Designing an antibody Fv against translation initiation factor 5A

The target is translation initiation factor 5A, a small protein that assists the ribosome. The site is a surface of strands and adjoining loops, with both hydrophobic and charged side chains.

Target sequence: MTGPMPIKDLKPGSYVMVDNEPCKVLSITKSKPGKHGSAKAKVETMGLFDNKKRMIMKPASATVVVPLIEKKKAQVLSTSGDIAQLMDMEDYSTFEAKVPGEMKSSVQPGNEISYWKIGDRILLRE

Starting Fv: VH: EVQLVESGGGLVQPGGSLRLSCAASGFTSSNFNLHWVRQAPGKGLEWVAYIRTSDGKIYYADSVKGRFTISADTSKNTAYLQMNSLRAEDTAVYYCARIDFEYDSSSGTYILVAYWGQGTLVTVSS VL: DIQMTQSPSSLSASVGDRVTITCRASQSIRDALAWYQQKPGKAPKLLIYSASYLASGVPSRFSGSRSGTDFTLTISSLQPEDFATYYCQQNRGGRKTFGQGTKVEIK

Predicted complex (target, then binder):
Amino acid sequence: MTGPMPIKDLKPGSYVMVDNEPCKVLSITKSKPGKHGSAKAKVETMGLFDNKKRMIMKPASATVVVPLIEKKKAQVLSTSGDIAQLMDMEDYSTFEAKVPGEMKSSVQPGNEISYWKIGDRILLRE
Amino acid sequence: EVQLVESGGGLVQPGGSLRLSCAASGFTSSNFNLHWVRQAPGKGLEWVAYIRTSDGKIYYADSVKGRFTISADTSKNTAYLQMNSLRAEDTAVYYCARIDFEYDSSSGTYILVAYWGQGTLVTVSS
Amino acid sequence: DIQMTQSPSSLSASVGDRVTITCRASQSIRDALAWYQQKPGKAPKLLIYSASYLASGVPSRFSGSRSGTDFTLTISSLQPEDFATYYCQQNRGGRKTFGQGTKVEIK
Repeated sequence: MTGPMPIKDLKPGSYVMVDNEPCKVLSITKSKPGKHGSAKAKVETMGLFDNKKRMIMKPASATVVVPLIEKKKAQVLSTSGDIAQLMDMEDYSTFEAKVPGEMKSSVQPGNEISYWKIGDRILLRE
Repeated sequence: EVQLVESGGGLVQPGGSLRLSCAASGFTSSNFNLHWVRQAPGKGLEWVAYIRTSDGKIYYADSVKGRFTISADTSKNTAYLQMNSLRAEDTAVYYCARIDFEYDSSSGTYILVAYWGQGTLVTVSS
Repeated sequence: DIQMTQSPSSLSASVGDRVTITCRASQSIRDALAWYQQKPGKAPKLLIYSASYLASGVPSRFSGSRSGTDFTLTISSLQPEDFATYYCQQNRGGRKTFGQGTKVEIK
């Protein structure tokens, strides 16, 4: 579910869309602009797919978009190099995903693994 | 070798309760994906409920939601269907079906296989 | 709620015939469709999952395909053991829904 959320409800570990990229909130700081300005929120984030930092600078009263994250399970059917063929455990659809180096020992044929679906994109999880 | 056996069916009055069991033997995996599917006499198949034991995911058909509860005991390789507030339209043969994966040497990958029990008859009649 | 409309409700065929059964979903279910075979007095048997993949142990004369929300089960050359009732099932929406069934009878 993507939808508006008050920026004040974000906390470290929350998820937010930045420039159409799903990101994890690392930190939130507020600043007090001059005596007539409203408070600003500075939100430091890390991209879930690209590991790049992104910043949100908005009034504290503003809203942000929260990504819809579907948390799912898949069976590993086969692997070739750093690519795995997987099958979703609910609808039995198949898909391929690149296996992060740190997950290579857990993403093996015959194992069940977790993954997140965010739009059309797949993020393998432990 | 591999076997699923349903039990607990019988005759019950409207408003009554029954508990069905689906006992598995010959499986190597302690986690499982299991469906309950029913078939009224002379009618087609109706899916009832689903459980995935690896993370506890559960779904129900609208016709039974709030009245039926699916559960599992992985240490006993057994799933259950608690049926409360039974109605005449719940009269059916109840099947359990377990989804698994087998290595297929001809394709070199794991492929989906489904195992079914023999069914147990539930009759709801005054 | 996703409805599955299966057709025909019954058909008669001879051994060796090519048989085609269809299901239409009331909304998009992508490839989340399975086909089952059931013989009288027996539990159903899974034939096809994810619209087109054969389940373990299923003969290659069975195939499945998708065009939009229309799904087809084909038996390329009907065998005596294929006289049964066939059901489609969608898996897309959390609530799994069967079609009404198609009875395949000997001519």

All structures and outcomes here are computed, with each substitution's effect inferred from a predicted interface rather than measured. HC and LC mark the binder's heavy- and light-chain residues, numbered sequentially along each chain. Each candidate is made from, and compared with, the best design so far, called the incumbent.

HC Tyr110 lies against target Leu77, Pro109 and Gly110 and shares a backbone hydrogen bond with that leucine. Does HC Tyr110 to Phe bring about stronger binding than that of the starting design?

Prediction: No; modelled binding is about the same, and the starting design stays. Phe keeps all these contacts, suggesting that the hydroxyl adds little.

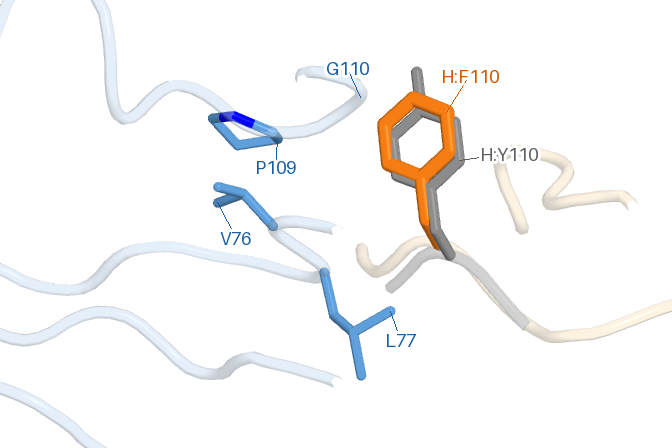
HC Tyr110 to Phe, with the old side chain gray, the new one orange, and target Val76, Leu77, Pro109 and Gly110 blue. The close-ups each come from a single predicted structure, whose polar contacts are dashed; the text counts only contacts that most of the models share.

HC Asn33 only grazes target Met89, while HC Leu112 rests against target Tyr92. Does combining HC Asn33 to Ile with HC Leu112 to Met improve or worsen binding?

Prediction: It improves predicted binding, and both substitutions are carried forward. Ile settles against target Met89, and Met reaches target Met87 as well as Tyr92. Fuller coverage of this hydrophobic patch probably helps, though neither substitution can be credited alone.

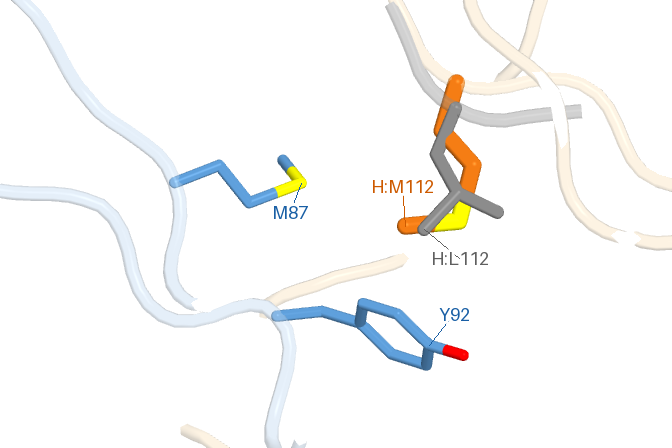
HC Leu112 to Met beside target Met87 and Tyr92.

HC Asp55 touches target Lys73, and HC Phe101 spans target Gln75, Leu77, Met87 and Met89. What are HC Asp55 to Tyr and HC Phe101 to Asn together likely to do to binding?

Prediction: Likely diminish it, so the incumbent stays. Tyr adds a hydrogen bond to target Glu112, and Asn adds one to target Gln75 but loses Met87. HC Ser54 also loses its bond to target Glu112. The new polar contacts may not repay the removal of a ring from hydrophobic surroundings, although either substitution could be responsible.

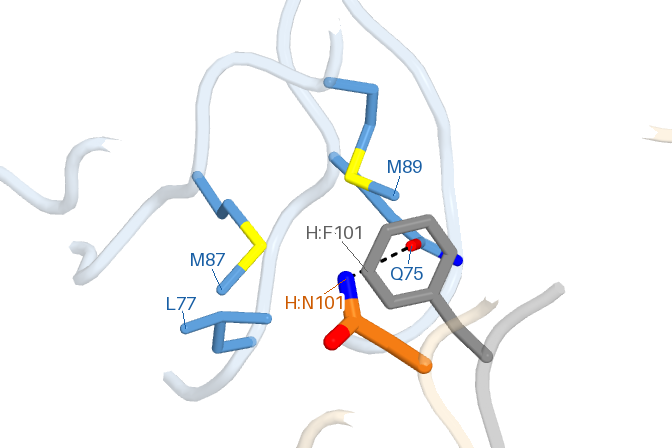
HC Phe101 to Asn among target Gln75, Leu77, Met87 and Met89.

HC Arg52 lies alongside target Lys73. If HC Arg52 to Phe is introduced, does binding go down?

Prediction: No, computed binding goes up, and this candidate becomes the incumbent. Phe contacts target Lys73, Met89 and Glu112. HC Ile33 now reaches target Tyr92, and HC Lys57 bonds to the backbone of target Lys71. The ring plausibly suits the methionine and the lysine's hydrocarbon stem, without placing one positive charge beside another.

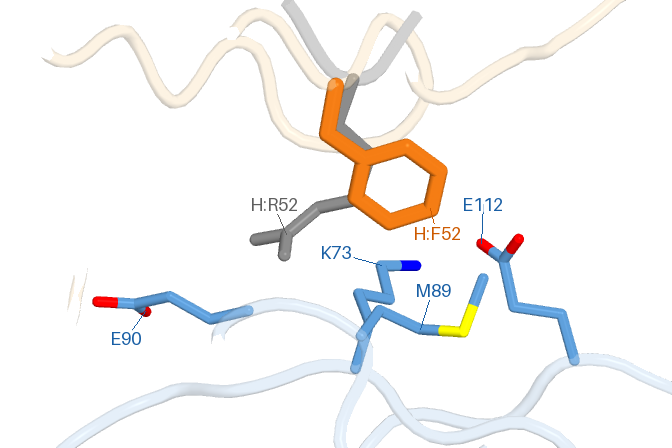
HC Arg52 to Phe with target Lys73, Met89, Glu90 and Glu112.

LC Asn91 sits against target Tyr92. Is LC Asn91 to Gly affinity-enhancing, affinity-reducing or neutral?

Prediction: Affinity-enhancing in the model, so Gly is kept. It only brushes target Glu90 and Asp91, and LC Gly94 loses a backbone hydrogen bond, but HC His35 now nestles against target Tyr92 and HC Lys57 against target Glu90. Removing the side chain may let this target loop settle closer to the heavy chain.

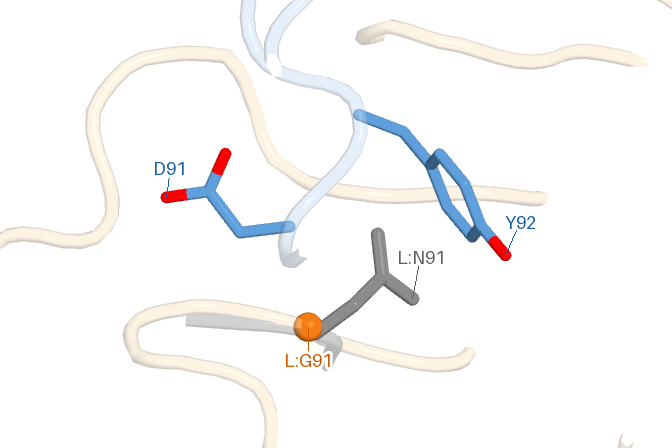
LC Asn91 to Gly near target Asp91 and Tyr92.

HC Asp55 touches target Lys73 and lies near the like-charged target Glu90, while LC Ser50 hydrogen-bonds to the backbone of target Tyr92. Do HC Asp55 to Gln and LC Ser50 to Gln bring about stronger binding than the incumbent's?

Prediction: No, predicted binding weakens greatly, and both are discarded. The complex cannot be modelled reliably, so there are no contacts to explain the loss or assign it to either substitution.

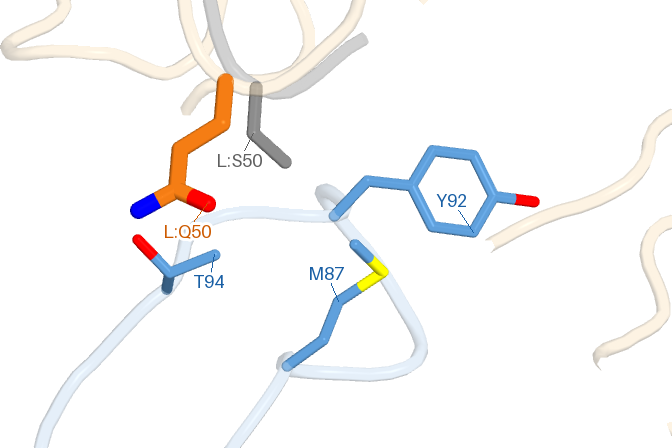
LC Ser50 to Gln, laid onto the earlier design's pose, with target Met87, Tyr92 and Thr94.

LC Gly91 makes only glancing contact with target Glu90 and Asp91. Does LC Gly91 to Tyr improve or worsen binding?

Prediction: It sharply worsens modelled binding, and Gly stays. Tyr presses against target Asp91 and Tyr92, but the close fit that HC His35 and HC Lys57 gained with glycine disappears. With Gly ahead of Asn and far ahead of Tyr, the target loop appears to need room here.

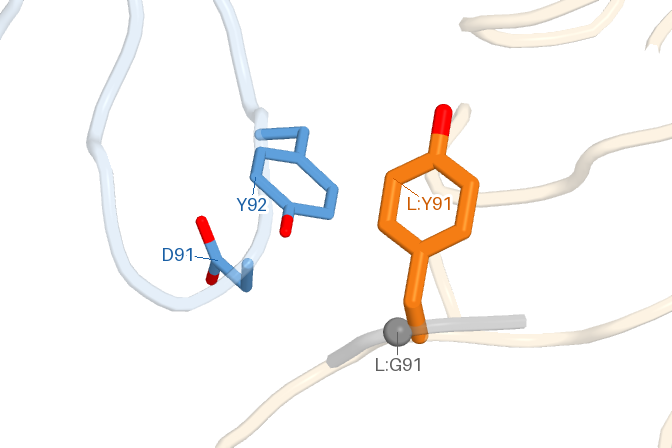
LC Gly91 to Tyr beside target Asp91 and Tyr92.

LC Ser50 hydrogen-bonds to the main chain of target Tyr92. What is LC Ser50 to Trp likely to do to binding?

Prediction: Likely diminish it, so Ser remains. Trp leans on target Tyr92 and Ser93 but lacks the hydrogen bond, and LC Asp31 loses contacts with target Ser93 and Thr94. The bulky ring probably disrupts a close polar fit.

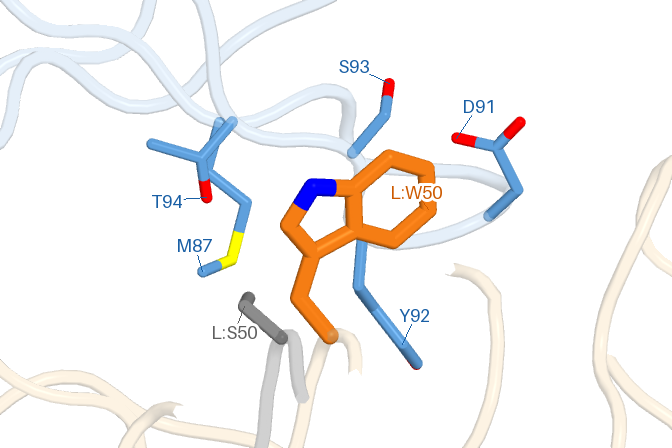
LC Ser50 to Trp with target Met87, Asp91, Tyr92, Ser93 and Thr94.

HC Phe52 contacts target Lys73, Met89 and Glu112, and HC Thr109 meets target Ser78. With HC Phe52 to Trp and HC Thr109 to Val, does binding go down?

Prediction: Yes, it is expected to drop, and neither is kept. Both new residues retain the old partners, but HC Lys57 loses its bond to the backbone of target Lys71. The larger ring might nudge its own loop, though a cost from Val cannot be excluded.

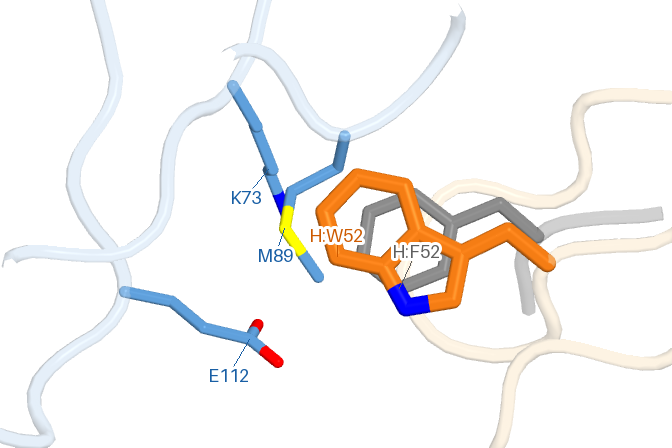
HC Phe52 to Trp among target Lys73, Met89 and Glu112.

HC Tyr50 bonds to the backbone of target Met89, while HC Tyr110 engages target Leu77, Pro109 and Gly110. Is HC Tyr50 to Lys with HC Tyr110 to Lys affinity-enhancing, affinity-reducing or neutral?

Prediction: Strongly affinity-reducing as computed, so the incumbent stands. HC Lys50 bonds to the backbone of target Glu90 instead, and HC Lys110 keeps only target Gly110, losing the backbone pairing. HC Ile33 also parts from target Met89, and HC His35 from target Tyr92. Flexible, charged chains seem poor replacements for one or both rings.

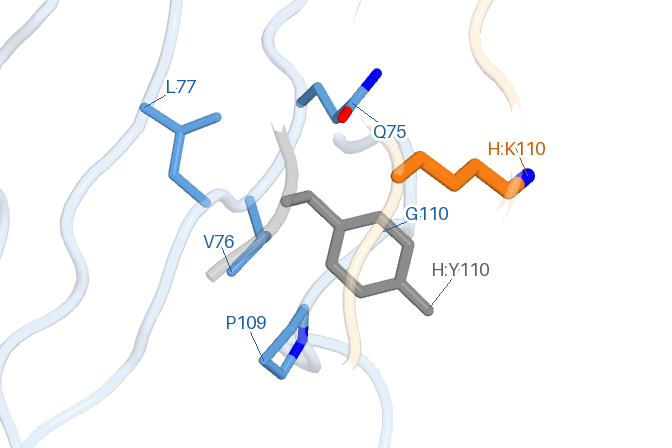
HC Tyr110 to Lys with target Gln75, Val76, Leu77, Pro109 and Gly110.

HC Phe52 sits among target Lys73, Met89 and Glu112. Does HC Phe52 to Tyr bring about stronger binding than the incumbent's?

Prediction: No; predicted binding roughly matches it, and Phe stays. Tyr keeps the ring contacts and adds a hydrogen bond to target Glu112, which may merely repay the cost of taking the polar groups out of water.

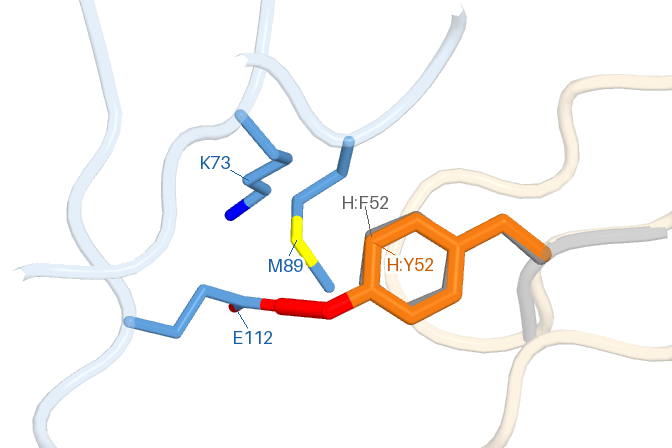
HC Phe52 to Tyr beside target Lys73, Met89 and Glu112.

HC Lys57 forms a salt bridge with target Glu90 and bonds to the backbone of target Lys71, close to target Lys72. Does HC Lys57 to Asp improve or worsen binding?

Prediction: It worsens computed binding, so Lys is retained. Asp loses both interactions and puts a negative charge near target Glu90. That apparently outweighs any relief of repulsion from target Lys72.

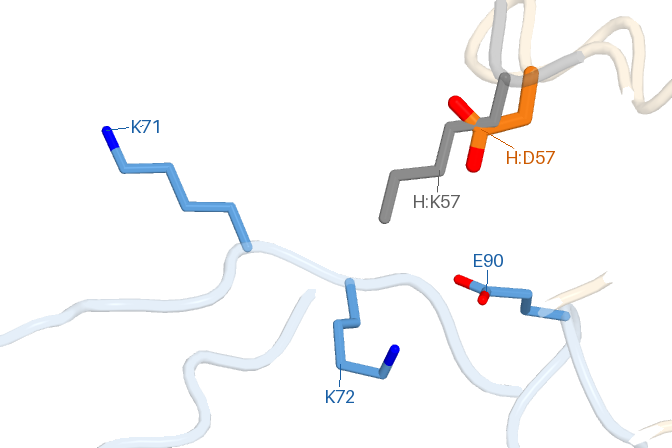
HC Lys57 to Asp near target Lys71, Lys72 and Glu90.

The framework residue LC Tyr49 rests on target Met87. What is LC Tyr49 to Phe likely to do to binding?

Prediction: Likely nothing, and the incumbent is unchanged. Phe touches the same methionine, so the contact seems to depend on the ring and not on its hydroxyl.

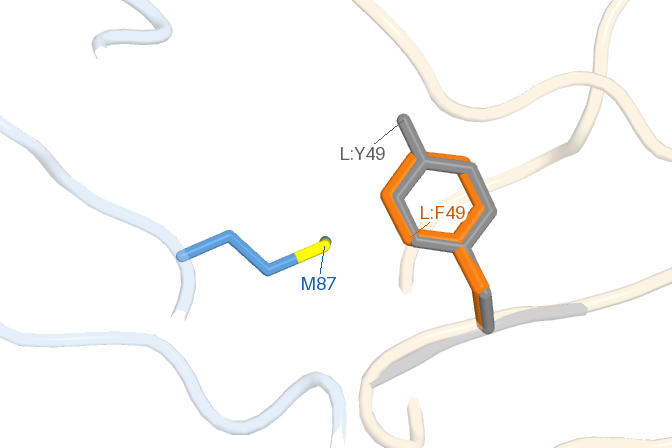
LC Tyr49 to Phe beside target Met87.

HC Ile33 touches target Met89 and Tyr92, and HC Ile99 also meets that tyrosine. If HC Ile33 to Asn and HC Ile99 to Arg are introduced, does binding go down?

Prediction: Yes, modelled binding drops, and both isoleucines stay. The new residues keep the same partners, and Asn adds a hydrogen bond to target Tyr92, but HC Lys57 fits less closely against target Glu90. Polar or charged groups may be costly to bury here, though the two effects are not separated.

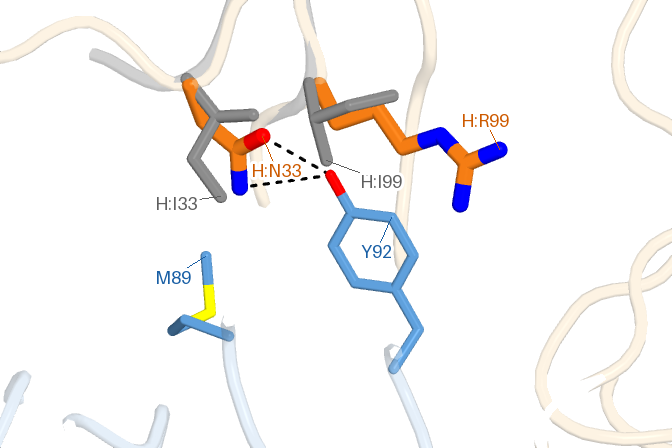
HC Ile33 to Asn and HC Ile99 to Arg with target Met89 and Tyr92.

HC Ile33 bridges target Met89 and Tyr92. Is HC Ile33 to Tyr affinity-enhancing, affinity-reducing or neutral?

Prediction: Affinity-reducing in the model, so Ile remains. Tyr keeps target Met89 and bonds to target Glu112, but neither it nor HC His35 lies snugly against target Tyr92. A compact nonpolar side chain probably fits this space better.

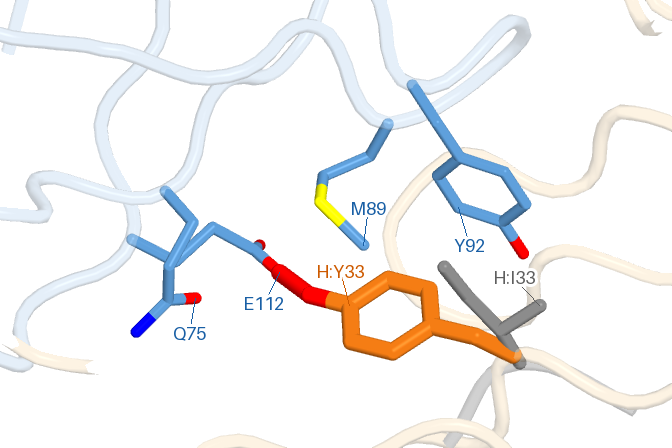
HC Ile33 to Tyr among target Gln75, Met89, Tyr92 and Glu112.

LC Gly94 just skims target Glu90 and Asp91. Does LC Gly94 to Leu bring about stronger binding than the incumbent's?

Prediction: No, binding is predicted to weaken, and Gly is kept. Leu hardly reaches target Glu90, while HC His35 and HC Lys57 loosen against target Tyr92 and Glu90, respectively. As at LC position 91, added bulk may disturb how the target loop sits.

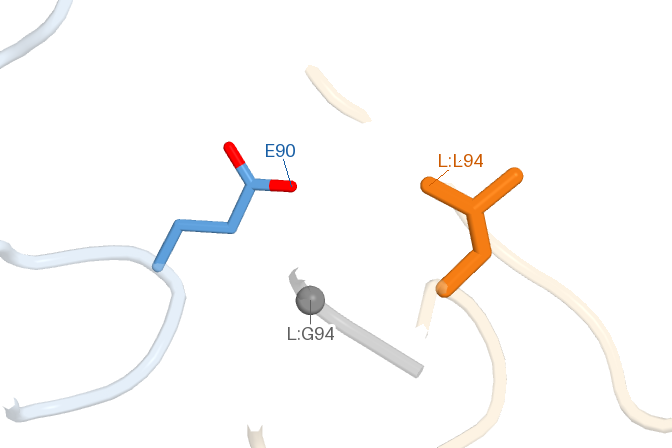
LC Gly94 to Leu near target Glu90.

HC Phe52 touches target Lys73, Met89 and Glu112, and HC Ser54 hydrogen-bonds to that glutamate. Does combining HC Phe52 to Lys with HC Ser54 to Val improve or worsen binding?

Prediction: It worsens expected binding, and neither is adopted. Lys keeps target Met89 and forms a salt bridge with target Glu112 but leaves Lys73, while Val loses the hydrogen bond. HC Ile33 also loses target Tyr92. The new charge pair apparently cannot offset the combined losses.

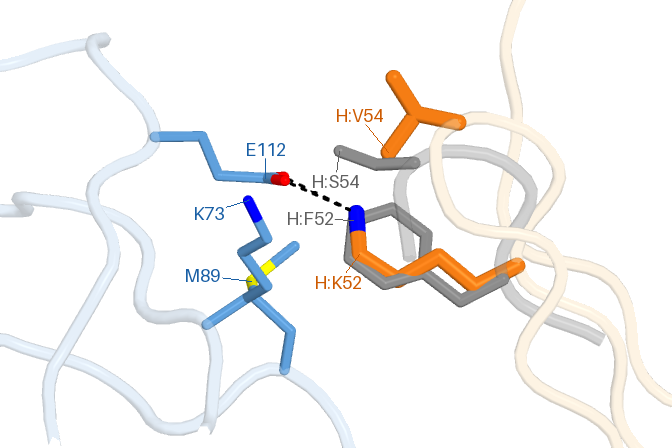
HC Phe52 to Lys and HC Ser54 to Val with target Lys73, Met89 and Glu112.

The best design overall carries HC Asn33 to Ile, HC Arg52 to Phe, HC Leu112 to Met and LC Asn91 to Gly. It is predicted to bind far better than the starting Fv, and its interface is modelled with confidence.

Final Fv: VH: EVQLVESGGGLVQPGGSLRLSCAASGFTSSNFILHWVRQAPGKGLEWVAYIFTSDGKIYYADSVKGRFTISADTSKNTAYLQMNSLRAEDTAVYYCARIDFEYDSSSGTYIMVAYWGQGTLVTVSS VL: DIQMTQSPSSLSASVGDRVTITCRASQSIRDALAWYQQKPGKAPKLLIYSASYLASGVPSRFSGSRSGTDFTLTISSLQPEDFATYYCQQGRGGRKTFGQGTKVEIK

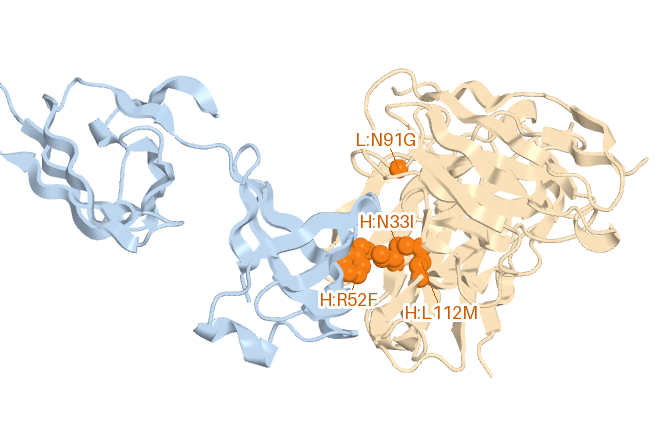
The whole final complex, with the target pale blue, the binder pale orange and the side chains that differ from the start as orange spheres.

For this target, the predictions favor hydrophobic cover over target Met87, Met89 and Tyr92, supplied by HC Ile33, Ile99, Phe101 and Met112, with HC His35 alongside. They favor Phe or Tyr at HC position 52, and either ring also serves at HC position 110 and LC position 49. Around this core, they favor keeping the polar links: HC Lys57 to target Glu90, the small LC Ser50 to the backbone of target Tyr92 and, less certainly, those of HC Tyr50 and HC Ser54.

They also favor glycine at LC positions 91 and 94, apparently to leave room for the target loop around Glu90 and Asp91. They argue against bulk at those positions, large rings at LC position 50 or HC position 33, and an acid at HC position 57. On the evidence of paired substitutions only, they also disfavor exchanging the hydrophobic contact residues for polar or charged ones, even when a new hydrogen bond or salt bridge results.